Student: A threonine near the start of a helix offers both its hydroxyl and its backbone for hydrogen bonding, in a site rich in lysines and tyrosines. It belongs to our target, a DNA primase/nucleoside triphosphatase C-terminal domain-containing protein from Enterobacterales.

The target sequence: MIIRHLLNEFADQNKAKKLLQAQRDSNEALSVKCHSDPLYNFCAYLVSLGEELGMKMGTKNIYPRAPRIYLYHAYLSFMEAYGFERPLTLTKFGDSLPKVMQEYKKDYRKFKTKKGYYYNVNLTDDANEWLPAVPEHLNK

The starting minibinder, our first reference: SSALEKLEKIAVKAKPLFEKMGDNEKELQELVINVLESNDPKERAKIVAQQVAYIFDHFSDYDDELEKVLYQIADYADEIIN

Predicted structure:
């Protein structure tokens, strides 16, 4: 009984170690994708919100450019700032984004409002590295 | 040219999808369909793009199928404009 119990404990520890290694390998693969795929790199700047708050999707033809309001504008601004060519179309961006967010284990849902659909994400402060400066009120 | 043909084909596909929408069906159909009959492709594409943006800013009663079609319409319109 004691020997069989110790073998079961050892097997459970090996399962836990194997699971931790698989998670570590998954994190390493995601880190490689983040550096080599612009969409994965962009999604690293997103944080999931726990409330009915977030960003609108937008289209390329909404003016002026508002990357803090429209998720697609943020993506386009990111691509331009880092010199990435051939940004995804809105259709491809919309199709691809949920899958990438799922790989990051970031919650990504749209929700209805009277002002249209919003998505439960926002930009992290790290995004200020590539976002345009917030316009100062007429002080400058 | 190829973007214009795709826009015209997707607009035909979009019409029955608007019929699935709630109380705003007629308004949304008129916003998309009437613009596709204009006489200048670039001006038509600009108006269509503005109407899709208006839909996104004011409506949330369309299903995922129509949302995808609206994304495609916006993309094809952008290709014609630029």
């Amino acid at each position: 009984m004691i020997i069989r119990h110790l073998l079961n404990e050892f097997a459970d520890q090996n399962k836990a170690k194997k699971l931790l290694q698989a998670q570590r390998d998954s994190n390493e693969a995601l880190s490689v994708k983040c550096h080599s795929d612009p969409l994965y790199n962009f999604c690293a700047y997103l944080v999931s919100l726990g409330e009915e708050l977030g960003m609108k999707m937008g289209t390329k033809n909404i003016y002026p450019r508002a990357p803090r309001i429209y998720l697609y504008h943020a993506y386009l601004s990111f691509m331009e700032a880092y010199g990435f060519e051939r940004p995804l179309t809105l259709t491809k961006f919309g199709d691809s984004l949920p899958k990438v967010m799922q790989e990051y284990k970031k919650d990504y849902r749209k929700f209805k409002t009277k002002k249209g659909y919003y998505y439960n994400v926002n930009l992290t402060d790290d995004a200020n590295e590539w976002l345009p400066a917030v316009p100062e009120h007429l002080n400058k | 040219s190829s973007a214009l043909e795709k826009l015209e084909k997707i607009a035909v596909k979009a019409k029955p999808l608007f019929e699935k929408m709630g109380d705003n069906e007629k308004e949304l159909q008129e916003l998309v369909i009437n613009v596709l009959e204009s006489n200048d492709p670039k001006e038509r594409a600009k108006i269509v793009a503005q109407q899709v943006a208006y839909i996104f800013d004011h409506f949330s009663d369309y299903d995922d199928e129509l949302e995808k079609v609206l994304y495609q319409i916006a993309d094809y319109a952008d290709e014609i404009i630029n």

How do they meet?

Tutor: The structures are computer models, and the binding outcomes are predicted from them rather than measured. The binder uses helices 3 and 4 and the loop between them, with helix 4 lying against that threonine, Thr91.

Student: What does p.Ser60Lys do in the binder's loop?

Tutor: It gives a predicted loss. Ser60 nestles against target Lys112, Gly116 and Tyr117 and hydrogen-bonds to the Thr113 backbone. Lysine trades these for a backbone hydrogen bond to Lys112 and packing against Thr113 and Lys114. A long, positive side chain probably suits this lysine-rich stretch poorly.

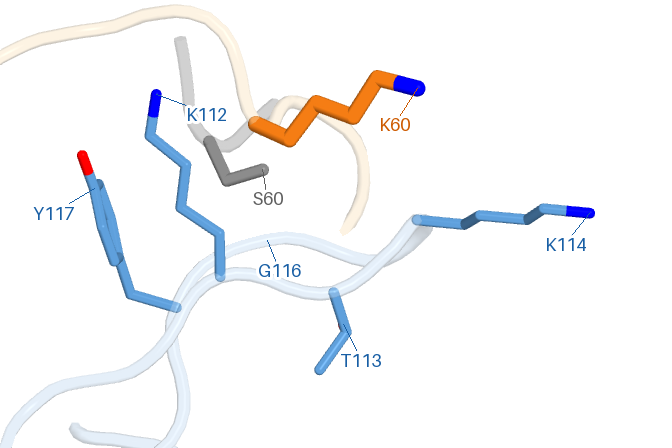
Binder p.Ser60Lys, with the old side chain gray, the new one orange, and target Lys112, Thr113, Lys114, Gly116 and Tyr117 blue. Here and below, any dashes link polar atoms that lie close in one sampled model; the discussion ignores those that don't recur across predictions.

Student: And p.Tyr71Leu, in helix 4?

Tutor: That mutant is predicted to bind far more weakly. Tyr71 rests against target Met57, Leu90 and Thr91 and hydrogen-bonds to Tyr119. The mutant cannot be placed reliably, plausibly because leucine lacks both the broad ring and the hydroxyl.

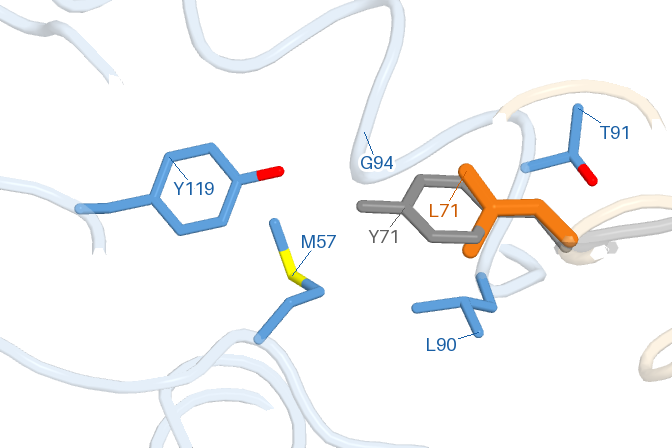
Binder p.Tyr71Leu beside target Met57, Leu90, Thr91 and Tyr119.

Student: What about p.Phe59Leu + p.Tyr71Phe + p.Asp75Ser?

Tutor: A large predicted loss, with no trustworthy pose. Phenylalanine lacks the hydroxyl that bonds to target Tyr119, and serine removes a helix 4 carboxylate bonded to target Leu90 and Thr91. The loop's Phe59 only grazes the target, but the individual effects cannot be separated.

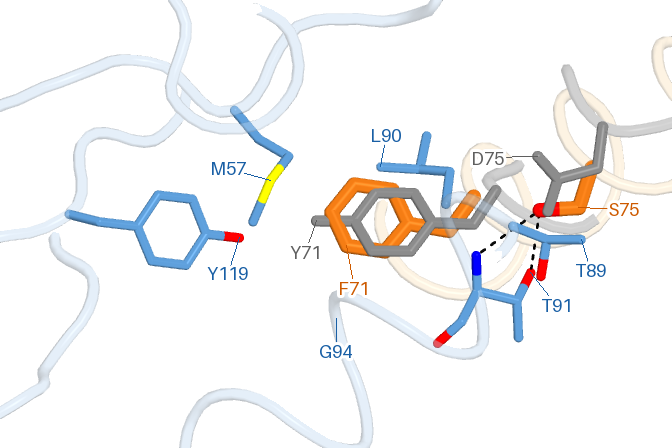
Binder p.Tyr71Phe + p.Asp75Ser with target Met57, Thr89, Leu90, Thr91 and Tyr119.

Student: How does p.Asp75Leu fare alone?

Tutor: Predicted binding is much weaker, and the placement is uncertain. Asp75 hydrogen-bonds to the backbone of target Leu90 and Thr91, and to the Thr91 side chain. A carboxylate suits the exposed amides at the start of a helix, whereas leucine probably leaves them unsatisfied.

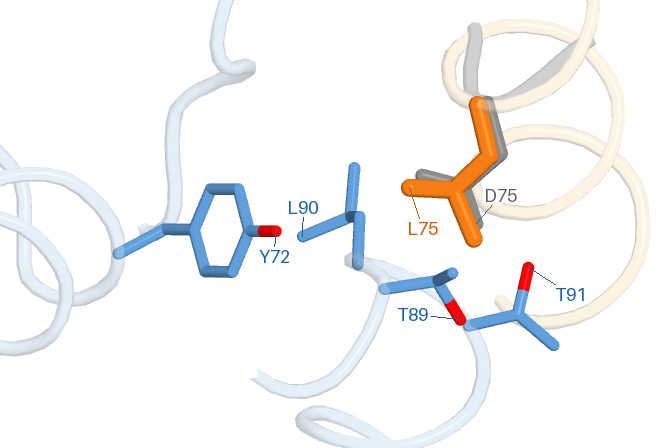
Binder p.Asp75Leu, overlaid on the reference pose, near target Thr89, Leu90 and Thr91.

Student: What comes of p.Phe56Ile + p.His58Asn + p.Asp78Ser?

Tutor: A predicted gain, so this becomes the reference. In helix 3, Ile56 still touches target Thr59, and Asn58 makes a backbone-to-backbone hydrogen bond with target Gly116, which histidine hardly reaches. In helix 4, Ser78 exchanges a salt bridge with target Lys60 for a hydrogen bond to Asn61. Binder Asp57 also settles against target Ile62 and Tyr70. Helix 3 may sit better, though no single mutation can take the credit.

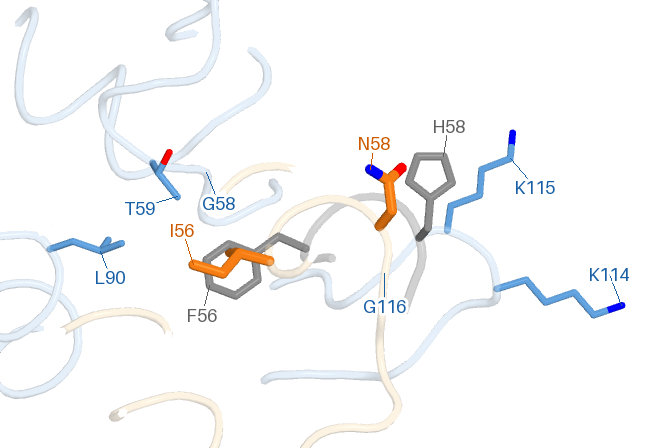
Binder p.Phe56Ile + p.His58Asn with target Gly58, Thr59, Lys114, Lys115 and Gly116.

Student: From there, p.Tyr62Leu + p.Ala74Glu?

Tutor: This mutant is predicted to bind more weakly. Leu62 keeps the loop's contact with target Tyr117 and adds a backbone bond to Lys110. Glu74, in helix 4, engages target Thr59, Leu90 and Asn61, which alanine only brushes. However, binder Ser60 loses its hold on target Thr113 and Gly116, which may outweigh the additions.

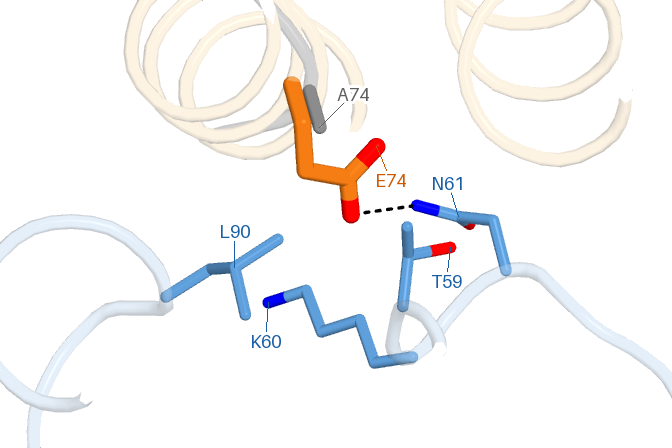
Binder p.Ala74Glu among target Thr59, Lys60, Asn61 and Leu90.

Student: And p.Ile56Gln + p.Glu67Trp?

Tutor: The predicted loss is large, and no dependable pose emerges. Glu67, in helix 4, forms a salt bridge with target Lys110 and a hydrogen bond with Tyr119. Tryptophan replaces that charge with bulk, while glutamine puts a polar group where Ile56 meets target Thr59. Either could contribute.

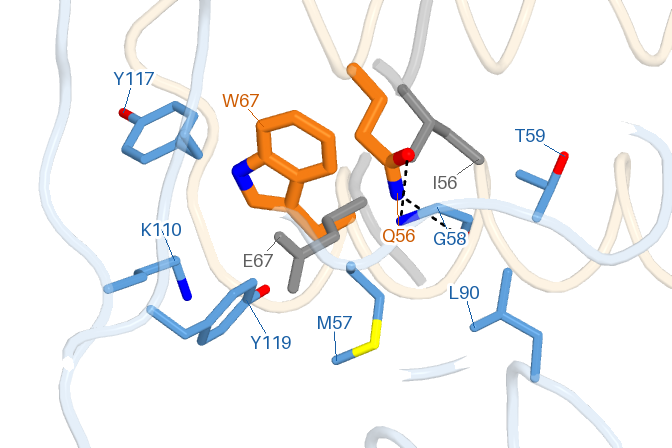
Binder p.Ile56Gln + p.Glu67Trp with target Thr59, Lys110, Tyr117 and Tyr119.

Student: What happens with p.Asp57Asn + p.Tyr71Leu + p.Ala74Leu?

Tutor: It is predicted to bind far more weakly, and its position is unresolved. Asparagine cannot keep the salt bridge to target Lys56, and Leu74 adds bulk near target Thr59. Since p.Tyr71Leu alone is damaging in the starting design, this says little about the other two.

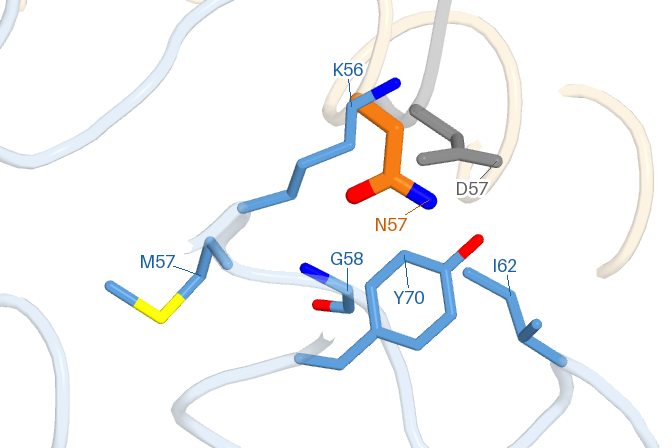
Binder p.Asp57Asn, overlaid on the reference pose, near target Lys56, Ile62 and Tyr70.

Student: How about p.Ile56Val + p.Glu67Asp + p.Gln72Asn, each one carbon shorter?

Tutor: Together they bring a large predicted loss. Val56 no longer reaches target Thr59, and Asp67 keeps the bridge to target Lys110 but drops the bond to Tyr119. Asn72, in helix 4, gains a hydrogen bond to target Thr91, while binder Asp57 loses its packing against target Ile62 and Tyr70. Reach seems to matter even when the chemistry is conserved.

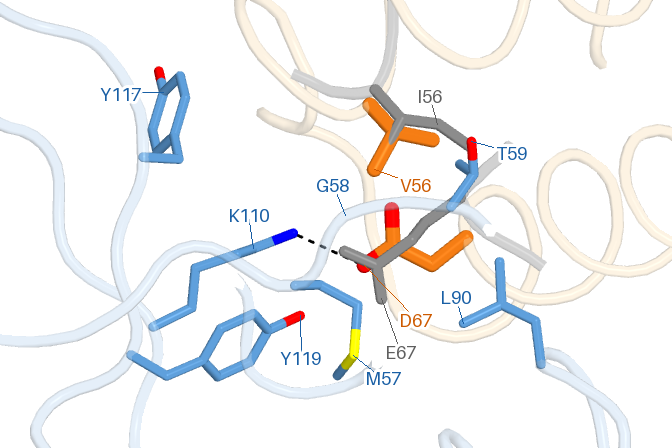
Binder p.Ile56Val + p.Glu67Asp with target Met57, Gly58, Thr59, Lys110 and Tyr119.

Student: And p.Glu67Lys by itself?

Tutor: Binding is predicted to be much weaker. There is no reliable pose to inspect, but swapping the acidic partner of target Lys110 for another lysine likely turns attraction into repulsion.

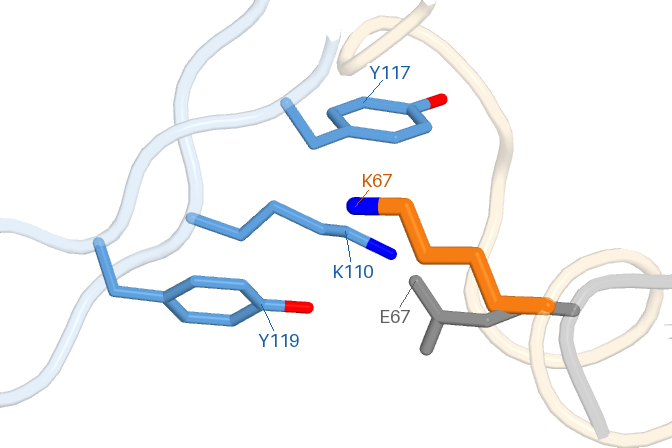
Binder p.Glu67Lys, overlaid on the reference pose, near target Lys110, Tyr117 and Tyr119.

Student: What does p.Ala49Leu + p.Tyr71Glu give?

Tutor: A large predicted loss, without a credible placement. Glutamate puts a charge where the ring covers target Leu90, and leucine may crowd target Asn61, which Ala49 touches from helix 3. Their shares are unknown.

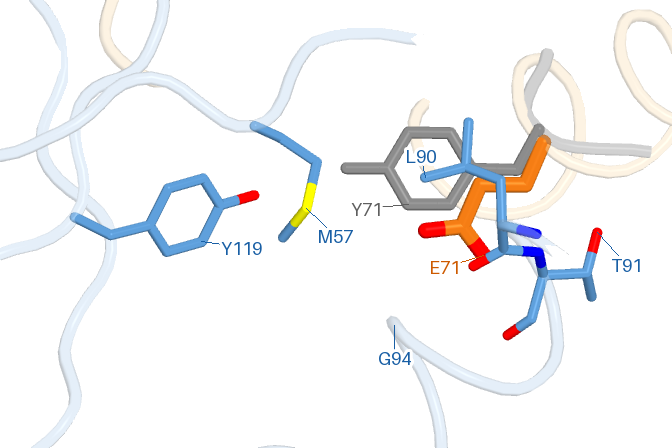
Binder p.Tyr71Glu, overlaid on the reference pose, near target Leu90, Thr91 and Tyr119.

Student: What about p.Asp57Lys?

Tutor: It is predicted to bind far more weakly. Asp57 pairs with target Lys56, hydrogen-bonds to Tyr70 and leans on Ile62. Lysine retains only the Ile62 contact, and binder Ser60 loses its backbone bond to target Tyr117. This spot appears to favor a negative charge.

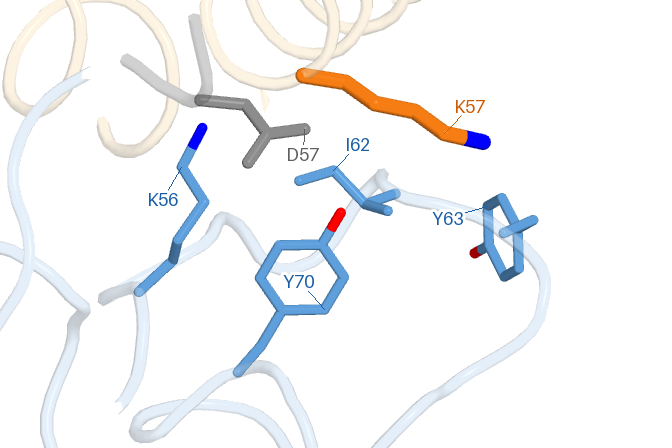
Binder p.Asp57Lys beside target Lys56, Ile62, Tyr63 and Tyr70.

Student: And p.Arg44Lys + p.Phe59Tyr?

Tutor: This mutant is predicted to bind more tightly and becomes the reference. Position 44, in helix 3, has no lasting target contact with either side chain, and Tyr59 skims target Gly116 and Tyr117 as phenylalanine does. The contacts don't explain the result.

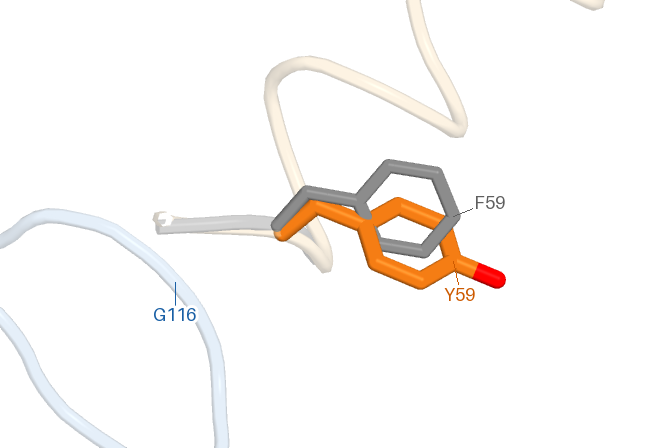
Binder p.Phe59Tyr beside target Gly116.

Student: How does p.Gln50Gly do?

Tutor: It brings a predicted loss. Neither residue makes steady contact with the target, so the interface offers no reason. Glycine's flexibility may destabilize helix 3.

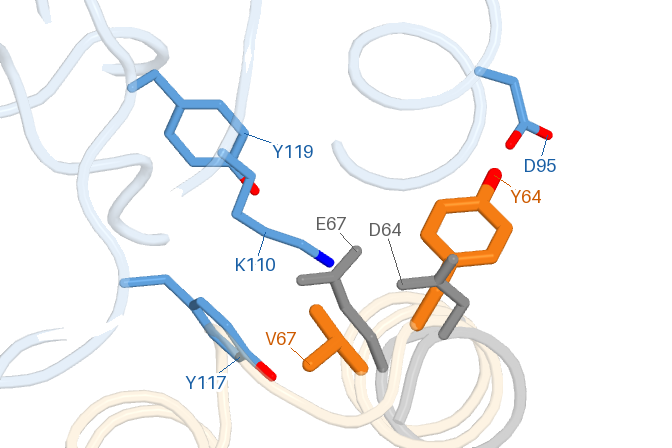
Binder p.Glu67Val + p.Asp64Tyr is outside this exchange.

I need to correct the order here: the exchange on p.Gln50Gly belongs after p.Asp64Tyr + p.Glu67Val + p.Ala74Met. Both are made from the same reference.

Student: What is the outcome of p.Asp64Tyr + p.Glu67Val + p.Ala74Met?

Tutor: A large predicted loss, with no settled pose. Both helix 4 acids that pair with target Lys110 are removed, a likely cause, although methionine also adds bulk near target Leu90.

Student: And does p.Gln50Gly carry forward?

Tutor: No, the reference keeps its glutamine.

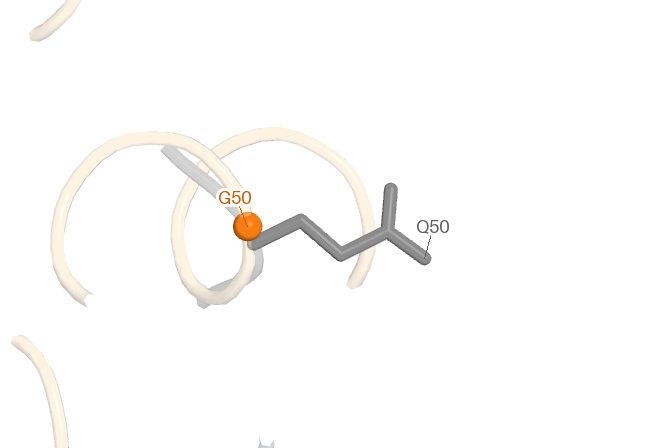
Binder p.Gln50Gly, with no target residue close enough to draw.

Student: What about p.Glu25Phe, in helix 2?

Tutor: It is predicted to bind more tightly and becomes the reference. Neither side chain touches the target consistently, so the contacts leave this unexplained.

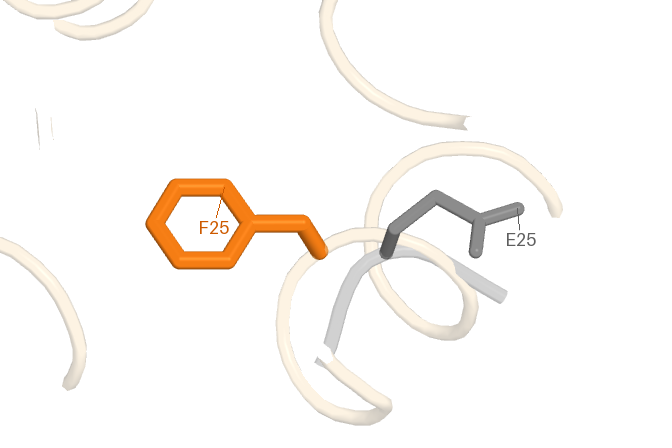
Binder p.Glu25Phe, with no target residue close enough to draw.

Student: And p.Ala49Gly + p.Tyr59Leu + p.Asp75Glu?

Tutor: That is a predicted loss. Glu75 preserves the hydrogen bonds to target Leu90 and Thr91 but loses one to Thr89. Gly49 scarcely reaches target Asn61, Leu59 stays peripheral, and binder Glu67 loses its bond to target Tyr119. Keeping the carboxylate may be why this fares less badly than the mutants with Ser75 or Leu75.

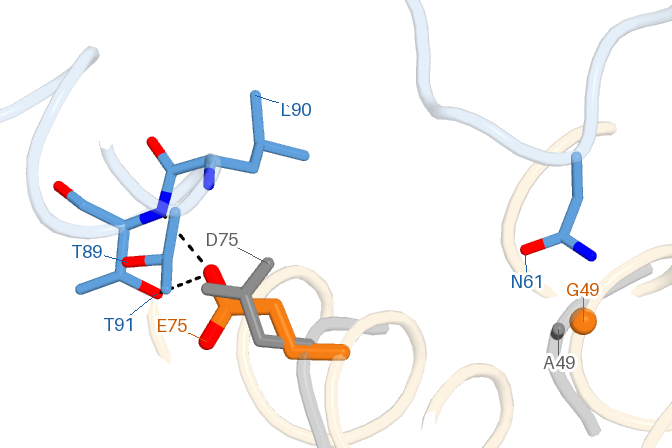
Binder p.Ala49Gly + p.Asp75Glu with target Asn61, Thr89, Leu90 and Thr91.

Student: What does p.Asp57Pro + p.Glu67Leu + p.Ser78Pro do?

Tutor: It is predicted to bind far more weakly and cannot be positioned with confidence. It removes the side chains that bond to target Lys56, Lys110 and Asn61, and the prolines may distort both contacting helices.

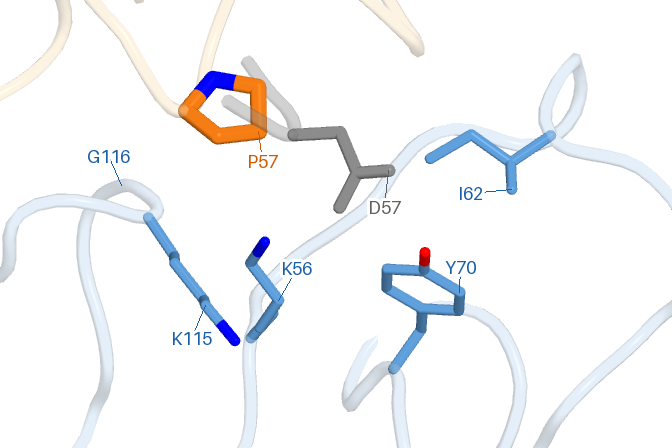
Binder p.Asp57Pro, overlaid on the reference pose, near target Lys56, Ile62 and Tyr70.

Student: Which design comes out best?

Tutor: The one carrying p.Glu25Phe + p.Arg44Lys + p.Phe56Ile + p.His58Asn + p.Phe59Tyr + p.Asp78Ser. It has a confidently modelled interface and is predicted to bind far more tightly than the start.

Its sequence: SSALEKLEKIAVKAKPLFEKMGDNFKELQELVINVLESNDPKEKAKIVAQQVAYIIDNYSDYDDELEKVLYQIADYASEIIN

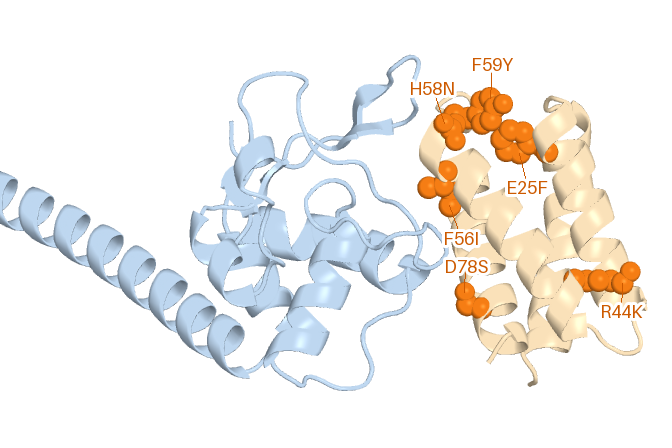
The final complex, with the target pale blue, the binder pale orange and the changed side chains as orange spheres.

Student: So what does this target want from a binder?

Tutor: The predictions favor well-placed acids: Asp57 for target Lys56 and Tyr70, Glu67 for target Lys110 and Tyr119, and Asp75 for the helix start at target Leu90 and Thr91. They also favor Tyr71, with its ring against target Leu90, and a small, polar Ser60 in the loop. Binder Asp64 and Lys68 add salt bridges, though neither is tested alone, and Ile56, Asn58 and Ser78 are supported only as a group. The predictions argue against reversing the charge at binder positions 57 or 67, putting leucine at 71 or 75, lysine at 60 or glycine at 50, and, more tentatively, shortening the side chains at 56 and 67.